Nanobody mutations at the surface of a bacterial carrier domain

Target, a carrier domain-containing protein from Pseudomonadota: MQHLEAVRNILGDVLNLGERKHTLTASSVLLGNIPELDSMAVVNVITALEEYFDFSVDDDEISAQTFETLGSLALFVEHKLSH

Starting nanobody: QVQLVETGGGLVQTGGSLRLSCKASGRLLSSLDFGWFRQAPGKERDFVAKITSVGGSTTYADSVKGRFTISRDNASNMVYLLMNNLKPEDTAVYYCAAGLSFFPDGGGPESYNYWGQGTQVTVSS

Predicted structure:
Amino acid sequence: MQHLEAVRNILGDVLNLGERKHTLTASSVLLGNIPELDSMAVVNVITALEEYFDFSVDDDEISAQTFETLGSLALFVEHKLSH
Amino acid sequence: QVQLVETGGGLVQTGGSLRLSCKASGRLLSSLDFGWFRQAPGKERDFVAKITSVGGSTTYADSVKGRFTISRDNASNMVYLLMNNLKPEDTAVYYCAAGLSFFPDGGGPESYNYWGQGTQVTVSS
């Protein structure tokens, strides 16, 4: 899965997870499992992804499924970069 | 981010009506659940009404059910609270609140991350 490491690091930075980011795998649940991931954090993560990967995210491209797991977020990034 | 601005508060007589408006601006607006809360002096912020994102499901506090109506206009990013048959106990500062529908909603203010500045509603006897 491309970009998994970069997405993990971005999540760790935006959410200020410190060493806890290293426990995250592709199957790790995000929504409802990480207290730091609230509505404001979701917007901040999207902004950080846009800046790091140099793409734009339209609001209608994002759903709860996008943030379900670290893997689903990484696949979203992979899809954006392929189109 | 998201910004919320309430308008429409004021002074109204018992039995009267008032419509509050909340203008939302920012990102992910179509994915927001919206709520109205109110706070009387010396009291906690109480739930009034909420409306979900797509689908527009509504929930009301028992004290306002049948008298208040929450609605939303996604084209203008406006949320409304129509308040009919107002009573002195409805006197409070009313707050518009929002949070992404991605998260479970417990019904209290802790479920909402974005807040307006509030608008005063005063119901005279």
């Amino acid at each position: 899965m491309q970009h998994l490491e970069a997405v993990r690091n971005i999540l760790g930075d935006v959410l200020n997870l410190g060493e806890r980011k290293h426990t995250l795998t592709a199957s790790s649940v995000l929504l409802g499992n990480i207290p730091e991931l609230d509505s404001m954090a979701v917007v901040n993560v999207i902004t950080a992804l846009e800046e790091y990967f140099d793409f734009s995210v339209d609001d209608d491209e994002i759903s709860a499924q996008t943030f379900e797991t670290l893997g689903s977020l990484a696949l979203f990034v992979e899809h954006k970069l392929s189109h | 981010q998201v910004q919320l601005v309430e308008t429409g508060g004021g002074l109204v007589q018992t039995g009267g009506s008032l419509r509050l408006s909340c203008k939302a601006s920012g990102r992910l607006l179509s994915s927001l659940d919206f709520g109205w809360f109110r706070q009387a002096p010396g009291k906690e912020r109480d739930f009034v009404a909420k409306i979900t994102s797509v689908g527009g499901s509504t929930t009301y506090a028992d004290s306002v059910k049948g008298r208040f109506t929450i609605s939303r206009d996604n084209a203008s990013n406006m949320v409304y609270l129509l308040m009919n048959n107002l009573k002195p106990e409805d006197t409070a500062v009313y707050y518009c609140a929002a949070g992404l529908s991605f998260f479970p909603d417990g019904g209290g203010p802790e479920s909402y991350n974005y807040w307006g500045q509030g608008t005063q509603v005063t119901v005279s006897s």

The site combines hydrophobic target residues (Leu31, Leu37, Met40, Val42, Val43, Ile46, Val57, Ile62) with polar and acidic ones (Asp38, Ser39, Glu50, Asp59). The nanobody meets it with its N-terminus, CDR1 and CDR3. Numbering is sequential along each chain and follows no antibody scheme. All structures and binding effects here are computed, not measured, and could be mistaken.

Design 1. S31L changes the binder's CDR1 Ser31, which has no lasting target contact. With S31L in place, predicted binding is about the same as for the running best, the starting nanobody. The leucine reaches target Ile62 and binder Ser30 hydrogen-bonds to target Asp59, but binder Arg27 and Leu28 lose polar bonds to that aspartate. Gains and losses may cancel, and the mutation is not kept.

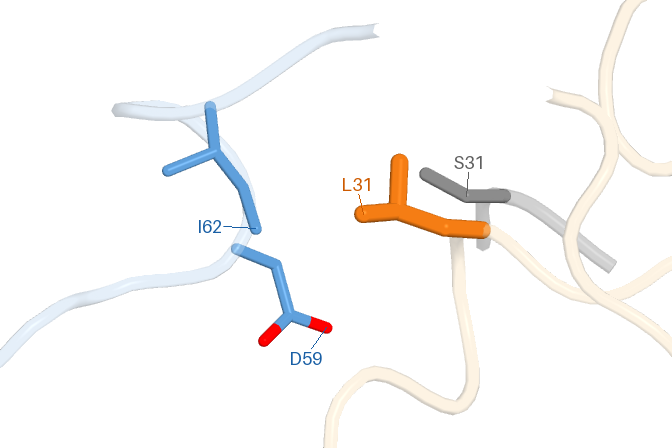
S31L beside target Asp59 and Ile62, with the old side chain gray, the new one orange and target residues blue. In every panel, a dashed line is a polar contact in that particular model; a bond that most other predictions lack is treated as absent in the text.

Design 2. Y114R replaces the CDR3 tyrosine that rests against target Met40. Following Y114R, the target is expected to be bound far worse than by the running best. No reliable pose emerges. A charged side chain is probably a poor partner for the nonpolar methionine.

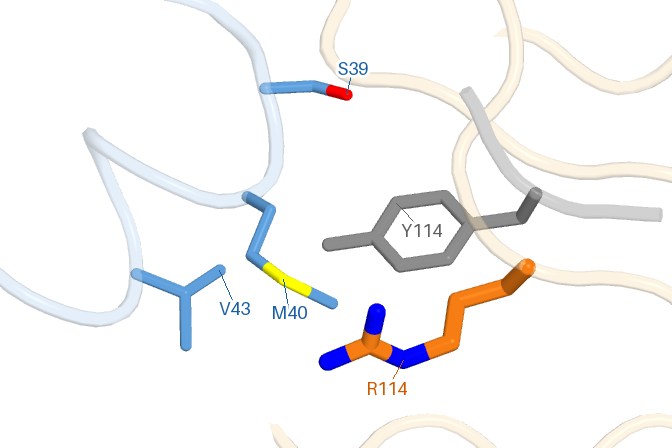
Y114R with target Ser39, Met40 and Val43.

Design 3. L29N changes a CDR1 leucine that only grazes target Asp59. The predicted effect is that binding gets weaker. Asparagine stays just as peripheral, while binder Gln1 loses its hold on target Met40. The local contacts do not explain the decline.

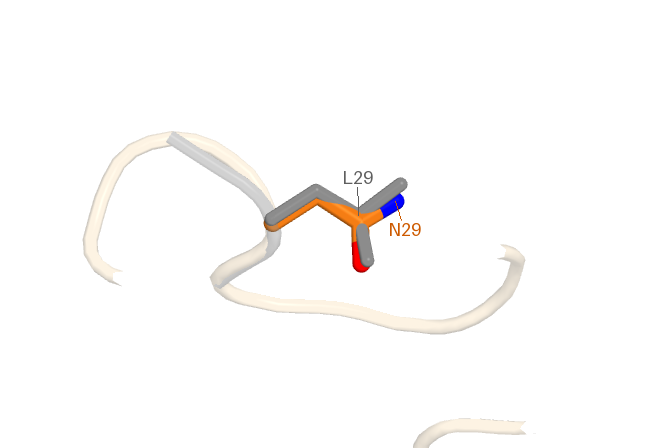
L29N, with no target residue close enough to draw.

Design 4. F103S removes a CDR3 ring lying against target Leu31, Leu37, Asp38, Ser39 and Val42. Relative to the running best, F103S is predicted to strongly disfavor complex formation. The complex cannot be modelled with confidence. Serine is presumably too small and polar to cover this largely hydrophobic patch.

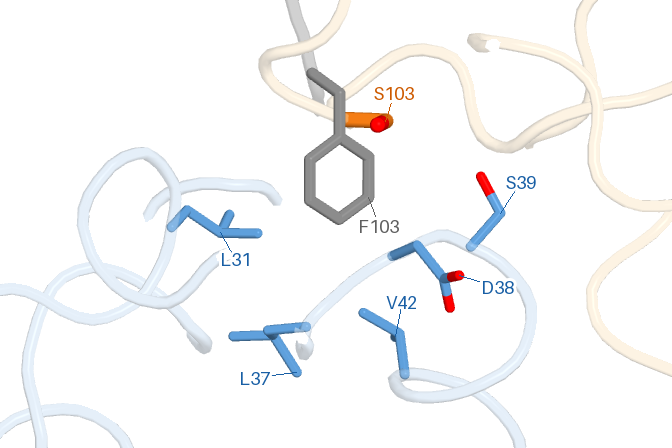
F103S with target Leu31, Leu37, Asp38, Ser39 and Val42.

Design 5. F103I+Y114M replaces that same ring and the tyrosine on target Met40. Given both mutations, the binder is predicted to bind worse. Ile103 touches only target Asp38, and Met114 meets Ser39 instead of Met40. Despite new hydrogen bonds elsewhere, these aliphatic side chains seem to cover too little nonpolar surface, though their effects cannot be separated.

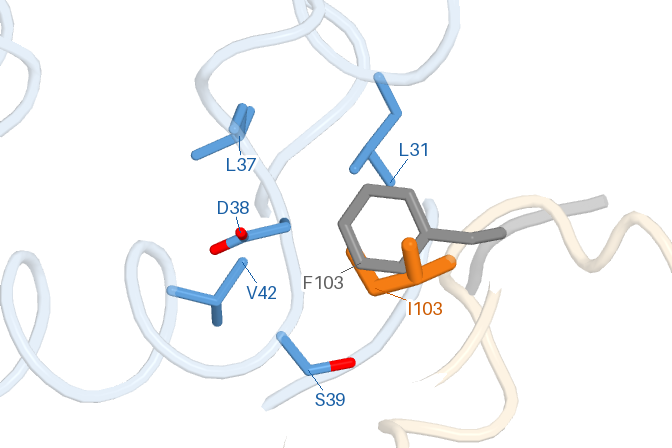
F103I with target Leu31, Leu37, Asp38, Ser39 and Val42.

Design 6. L100N+F103D changes the ring on the target's Leu31/Leu37 patch along with binder Leu100, which lies against target Ser39 and Val42 and bonds to Ser39 through its backbone. With the pair in place, predicted binding is far weaker than for the running best. The pose is uncertain. Both mutations strip away hydrophobic surface, and Asp103 may also be repelled by target Asp38.

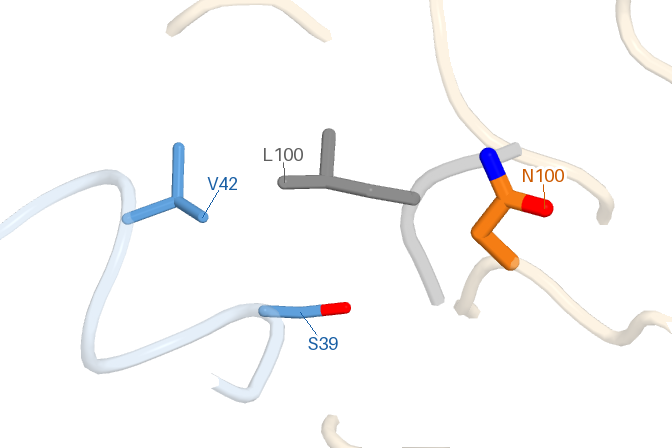
L100N laid onto the earlier design's pose, with target Ser39 and Val42.

Design 7. Y114W enlarges the ring beside target Met40. Following Y114W, the target is expected to be bound about as well as by the running best. Tryptophan spreads over target Ser39, Met40 and Val43, but binder Gln1 loses Met40. The position appears to tolerate a larger aromatic without net benefit, so tyrosine stays.

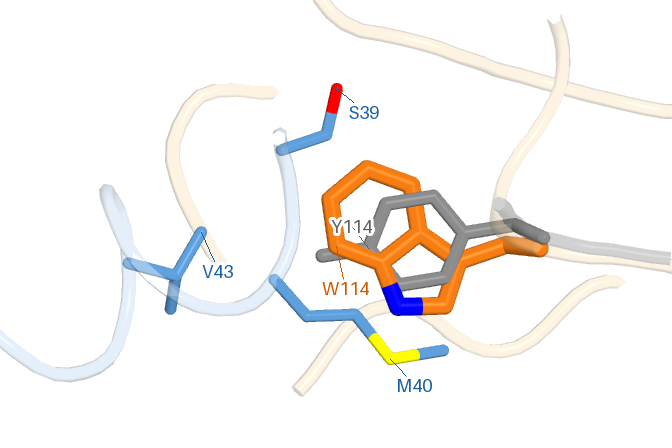
Y114W with target Ser39, Met40 and Val43.

Design 8. L100R+F102W alters the leucine on target Ser39 and Val42 and the CDR3 phenylalanine touching target Leu31, Val42, Ile62, Ser63 and Ala64. The computed effect is much weaker binding. No dependable pose is found. A charge beside Val42, an oversized ring at 102, or both could be responsible.

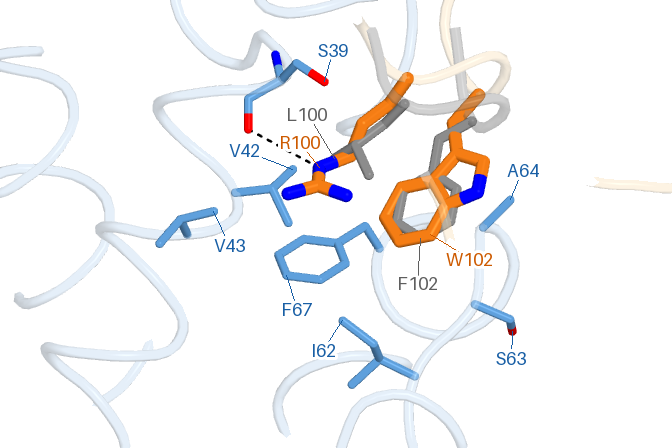
L100R+F102W with target Ser39, Val42, Val43, Ile62, Ser63, Ala64 and Phe67.

Design 9. L29G removes the side chain of the leucine on the fringe of target Asp59. Relative to the running best, it seems to disfavor complex formation in the predictions. Glycine remains marginal, and binder Gln1 loses target Met40 and Val43. Since asparagine also fares worse here, Leu29 may help shape CDR1.

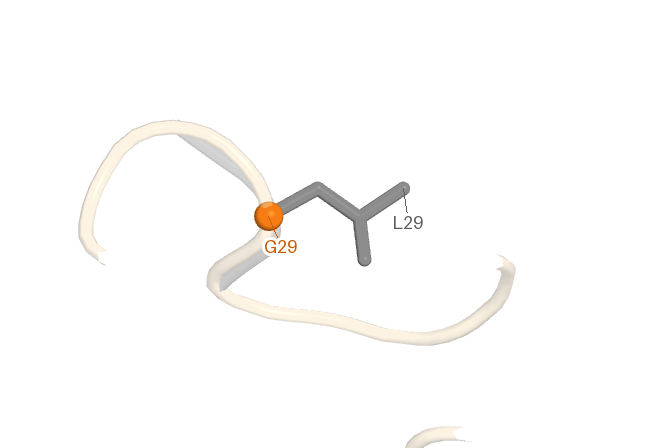
L29G, with no target residue near enough to be shown.

Design 10. N113D+Y114R changes the tyrosine on target Met40 and binder Asn113, which touches target Asp38, Ser39 and Met40 and hydrogen-bonds to Ser39. Given this pair, the binder is expected to bind far worse. Asp113 keeps the Ser39 bonds but sits near the like-charged Asp38, while Arg114 lies against Met40. Y114R alone is already very damaging in the predictions, so this says little about Asp113.

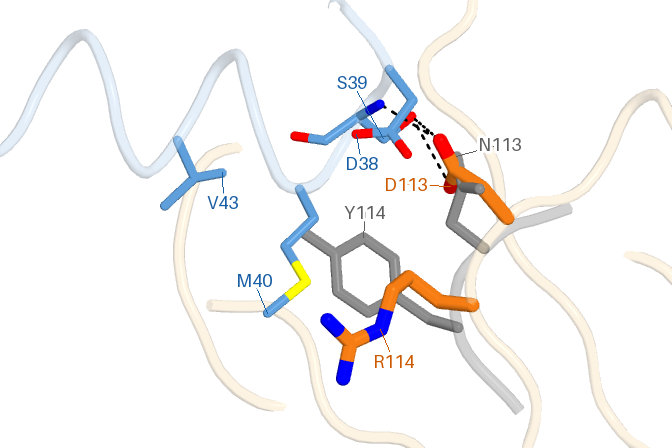
N113D+Y114R with target Asp38, Ser39, Met40 and Val43.

Design 11. R27K+G99I changes binder Arg27, which forms salt bridges with target Glu50 and Asp59 and a hydrogen bond to the Val57 backbone, and Gly99, which just brushes target Ser39. With both in place, predicted binding is weaker than for the running best. Lysine keeps only the Glu50 bridge and Ile99 stays peripheral, although binder Leu29 and Ser30 gain bonds to Asp59. Arginine's broad charged group may serve several partners better, but neither mutation is isolated.

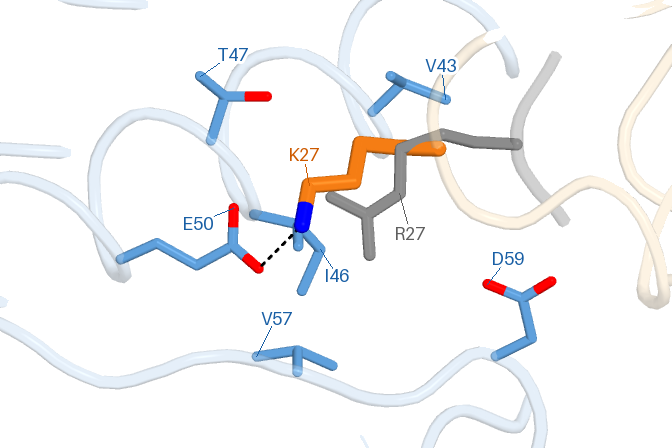
R27K with target Val43, Ile46, Thr47, Glu50, Val57 and Asp59.

Design 12. L100N alone replaces the leucine against target Ser39 and Val42. Following it, the target is expected to be bound far worse than by the running best. The model settles on no trustworthy pose. This mutation is enough for a large predicted loss like that of design 6, suggesting that Val42 needs a hydrophobic partner.

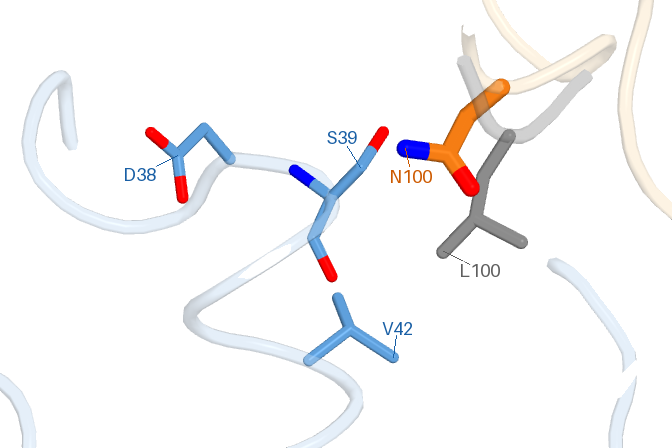
L100N laid onto the earlier design's pose, with target Asp38, Ser39 and Val42.

Design 13. L28F+S31L changes binder Leu28, which touches target Ile46, Asp59 and Ile62, and Ser31, which has no steady partner. The predicted effect is much stronger binding, and this becomes the running best. Phe28 keeps those neighbors and adds target Val43 and Val57, while binder Leu31 covers Asp59 and Ile62. Target Asp59 gains a hydrogen bond from binder Ser30 and loses its bridge to Arg27. S31L alone is neutral, so the ring's fuller fit in this hydrophobic hollow probably drives the gain, perhaps with help from the leucine.

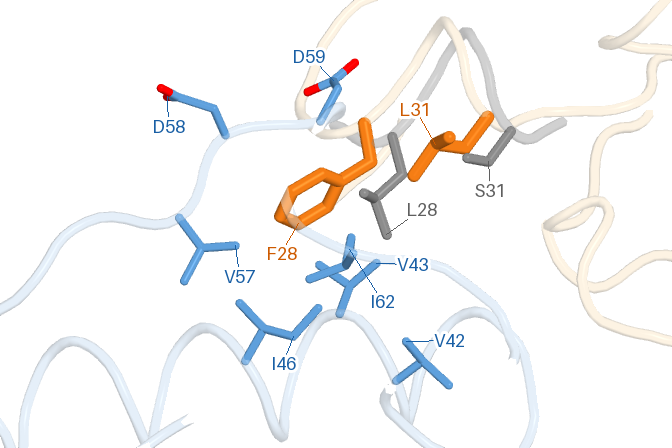
L28F+S31L with target Val42, Val43, Ile46, Val57, Asp58, Asp59 and Ile62.

Design 14. L100A+F102L shrinks the leucine on target Val42 and the ring that spans target Leu31, Ile62 and Ala64. Relative to the new running best, the pair is computed to strongly disfavor complex formation. No convincing pose results. Both replacements are nonpolar, so size or shape apparently matters at one or both positions.

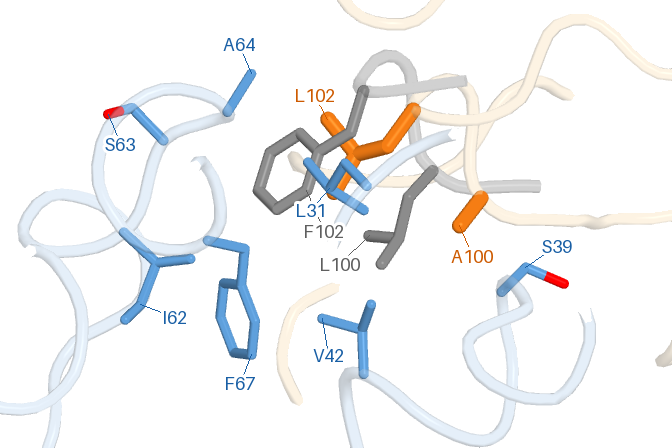
L100A+F102L with target Leu31, Ser39, Val42, Ile62, Ser63, Ala64 and Phe67.

Design 15. G99V adds a side chain to the glycine at the edge of target Ser39. Given G99V, the binder is predicted to bind better, and the mutation is carried forward. Valine makes no new contact to account for this. It may steady CDR3, in which case any similar benefit from Ile99 in design 11 could have been masked by R27K.

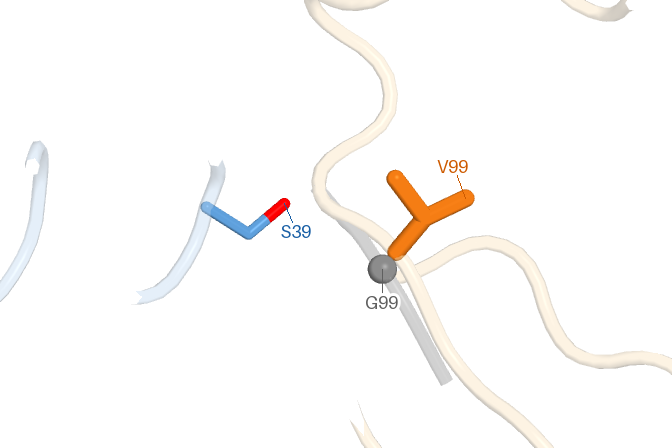
G99V with target Ser39.

Design 16. L100Y+F103L changes the leucine on target Ser39 and Val42 and the ring on target Leu31, Leu37, Asp38, Ser39 and Val42. With both in place, predicted binding is weaker than for the running best. Tyr100 keeps the backbone bond to Ser39 but trades Val42 for Val43, and Leu103 reaches only Asp38 and Ser39. As in design 5, the target's Leu31/Leu37 patch loses the cover from position 103, which plausibly contributes.

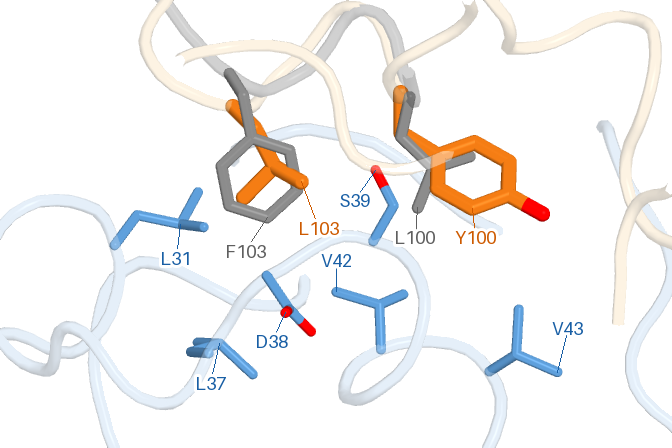
L100Y+F103L with target Leu31, Leu37, Asp38, Ser39, Val42 and Val43.

Design 17. N113D alone changes the asparagine that touches target Asp38 and Ser39 and hydrogen-bonds to the serine's side chain and backbone. Following N113D, the target is expected to be bound better than by the running best, which this design replaces. Aspartate keeps those contacts. A carboxylate may accept the Ser39 hydrogen bonds well enough to outweigh the nearby negative charge of Asp38, although the contacts alone do not show this.

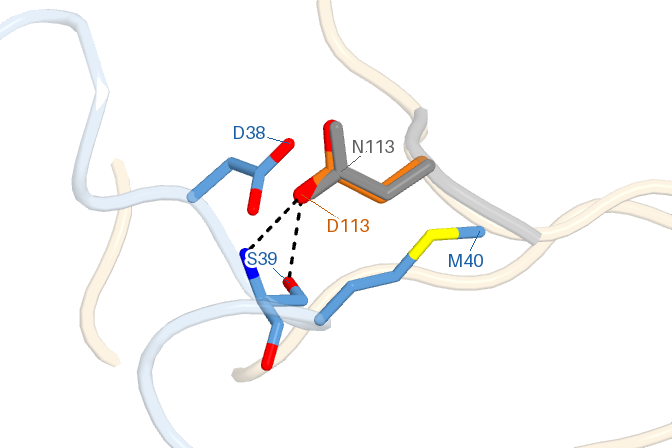
N113D with target Asp38, Ser39 and Met40.

Design 18. F28D replaces the ring seated among target Val43, Ile46, Val57, Asp59 and Ile62. The expected effect is much weaker binding. Asp28 touches only the like-charged Asp59, and binder Arg27 loses its bond to the target's Val57 backbone. An emptied hollow and charge repulsion probably both contribute.

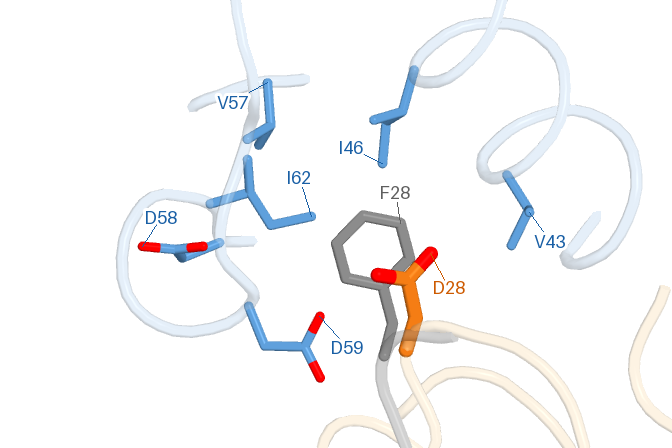
F28D with target Val43, Ile46, Val57, Asp58, Asp59 and Ile62.

Design 19. F102Y adds a hydroxyl to the ring that now touches target Leu31, Ile62, Ser63 and Ala64. Relative to the running best, it is predicted to disfavor complex formation. Tyrosine loses Ile62 and keeps the rest. The hydroxyl may push the ring away from its best fit.

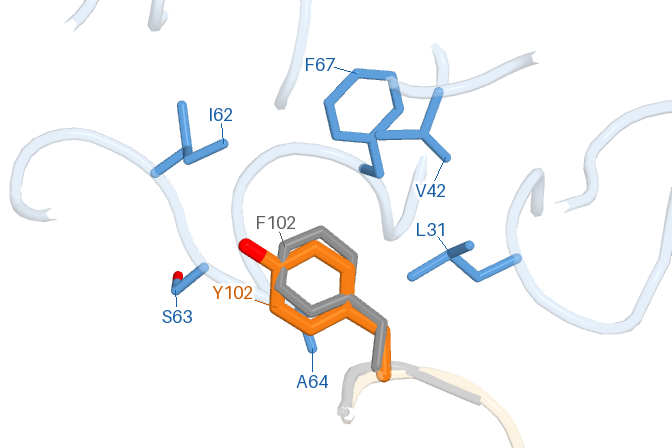
F102Y with target Leu31, Val42, Ile62, Ser63, Ala64 and Phe67.

The best overall is design 17, which carries L28F+S31L+G99V+N113D. Its interface is modelled with confidence, and it is predicted to bind far better than the starting nanobody.

Final sequence: QVQLVETGGGLVQTGGSLRLSCKASGRFLSLLDFGWFRQAPGKERDFVAKITSVGGSTTYADSVKGRFTISRDNASNMVYLLMNNLKPEDTAVYYCAAVLSFFPDGGGPESYDYWGQGTQVTVSS

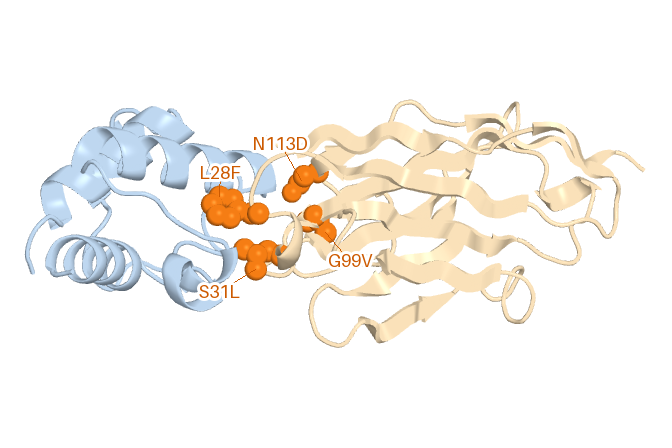
The final complex, with the target pale blue, the binder pale orange and side chains that differ from the start as orange spheres.

Against this target, the predictions favor well-fitted hydrophobic side chains at the center of the interface: binder Phe28 in the hollow of target Val43, Ile46, Val57 and Ile62, Leu100 on target Val42, Phe102 by target Ile62 and Ala64, and Phe103 over target Leu31 and Leu37. Binder position 114 suits tyrosine or tryptophan against target Met40.

Around that center, they favor binder Asp113 accepting hydrogen bonds from target Ser39 and, less certainly, Arg27 facing target Glu50. Binder Leu29 and Val99 are preferred despite little direct contact, while binder Leu31 has no demonstrated benefit of its own. The changes to avoid are small or polar side chains at binder positions 28, 100 and 103, a hydroxyl on the ring at 102, and arginine at 114.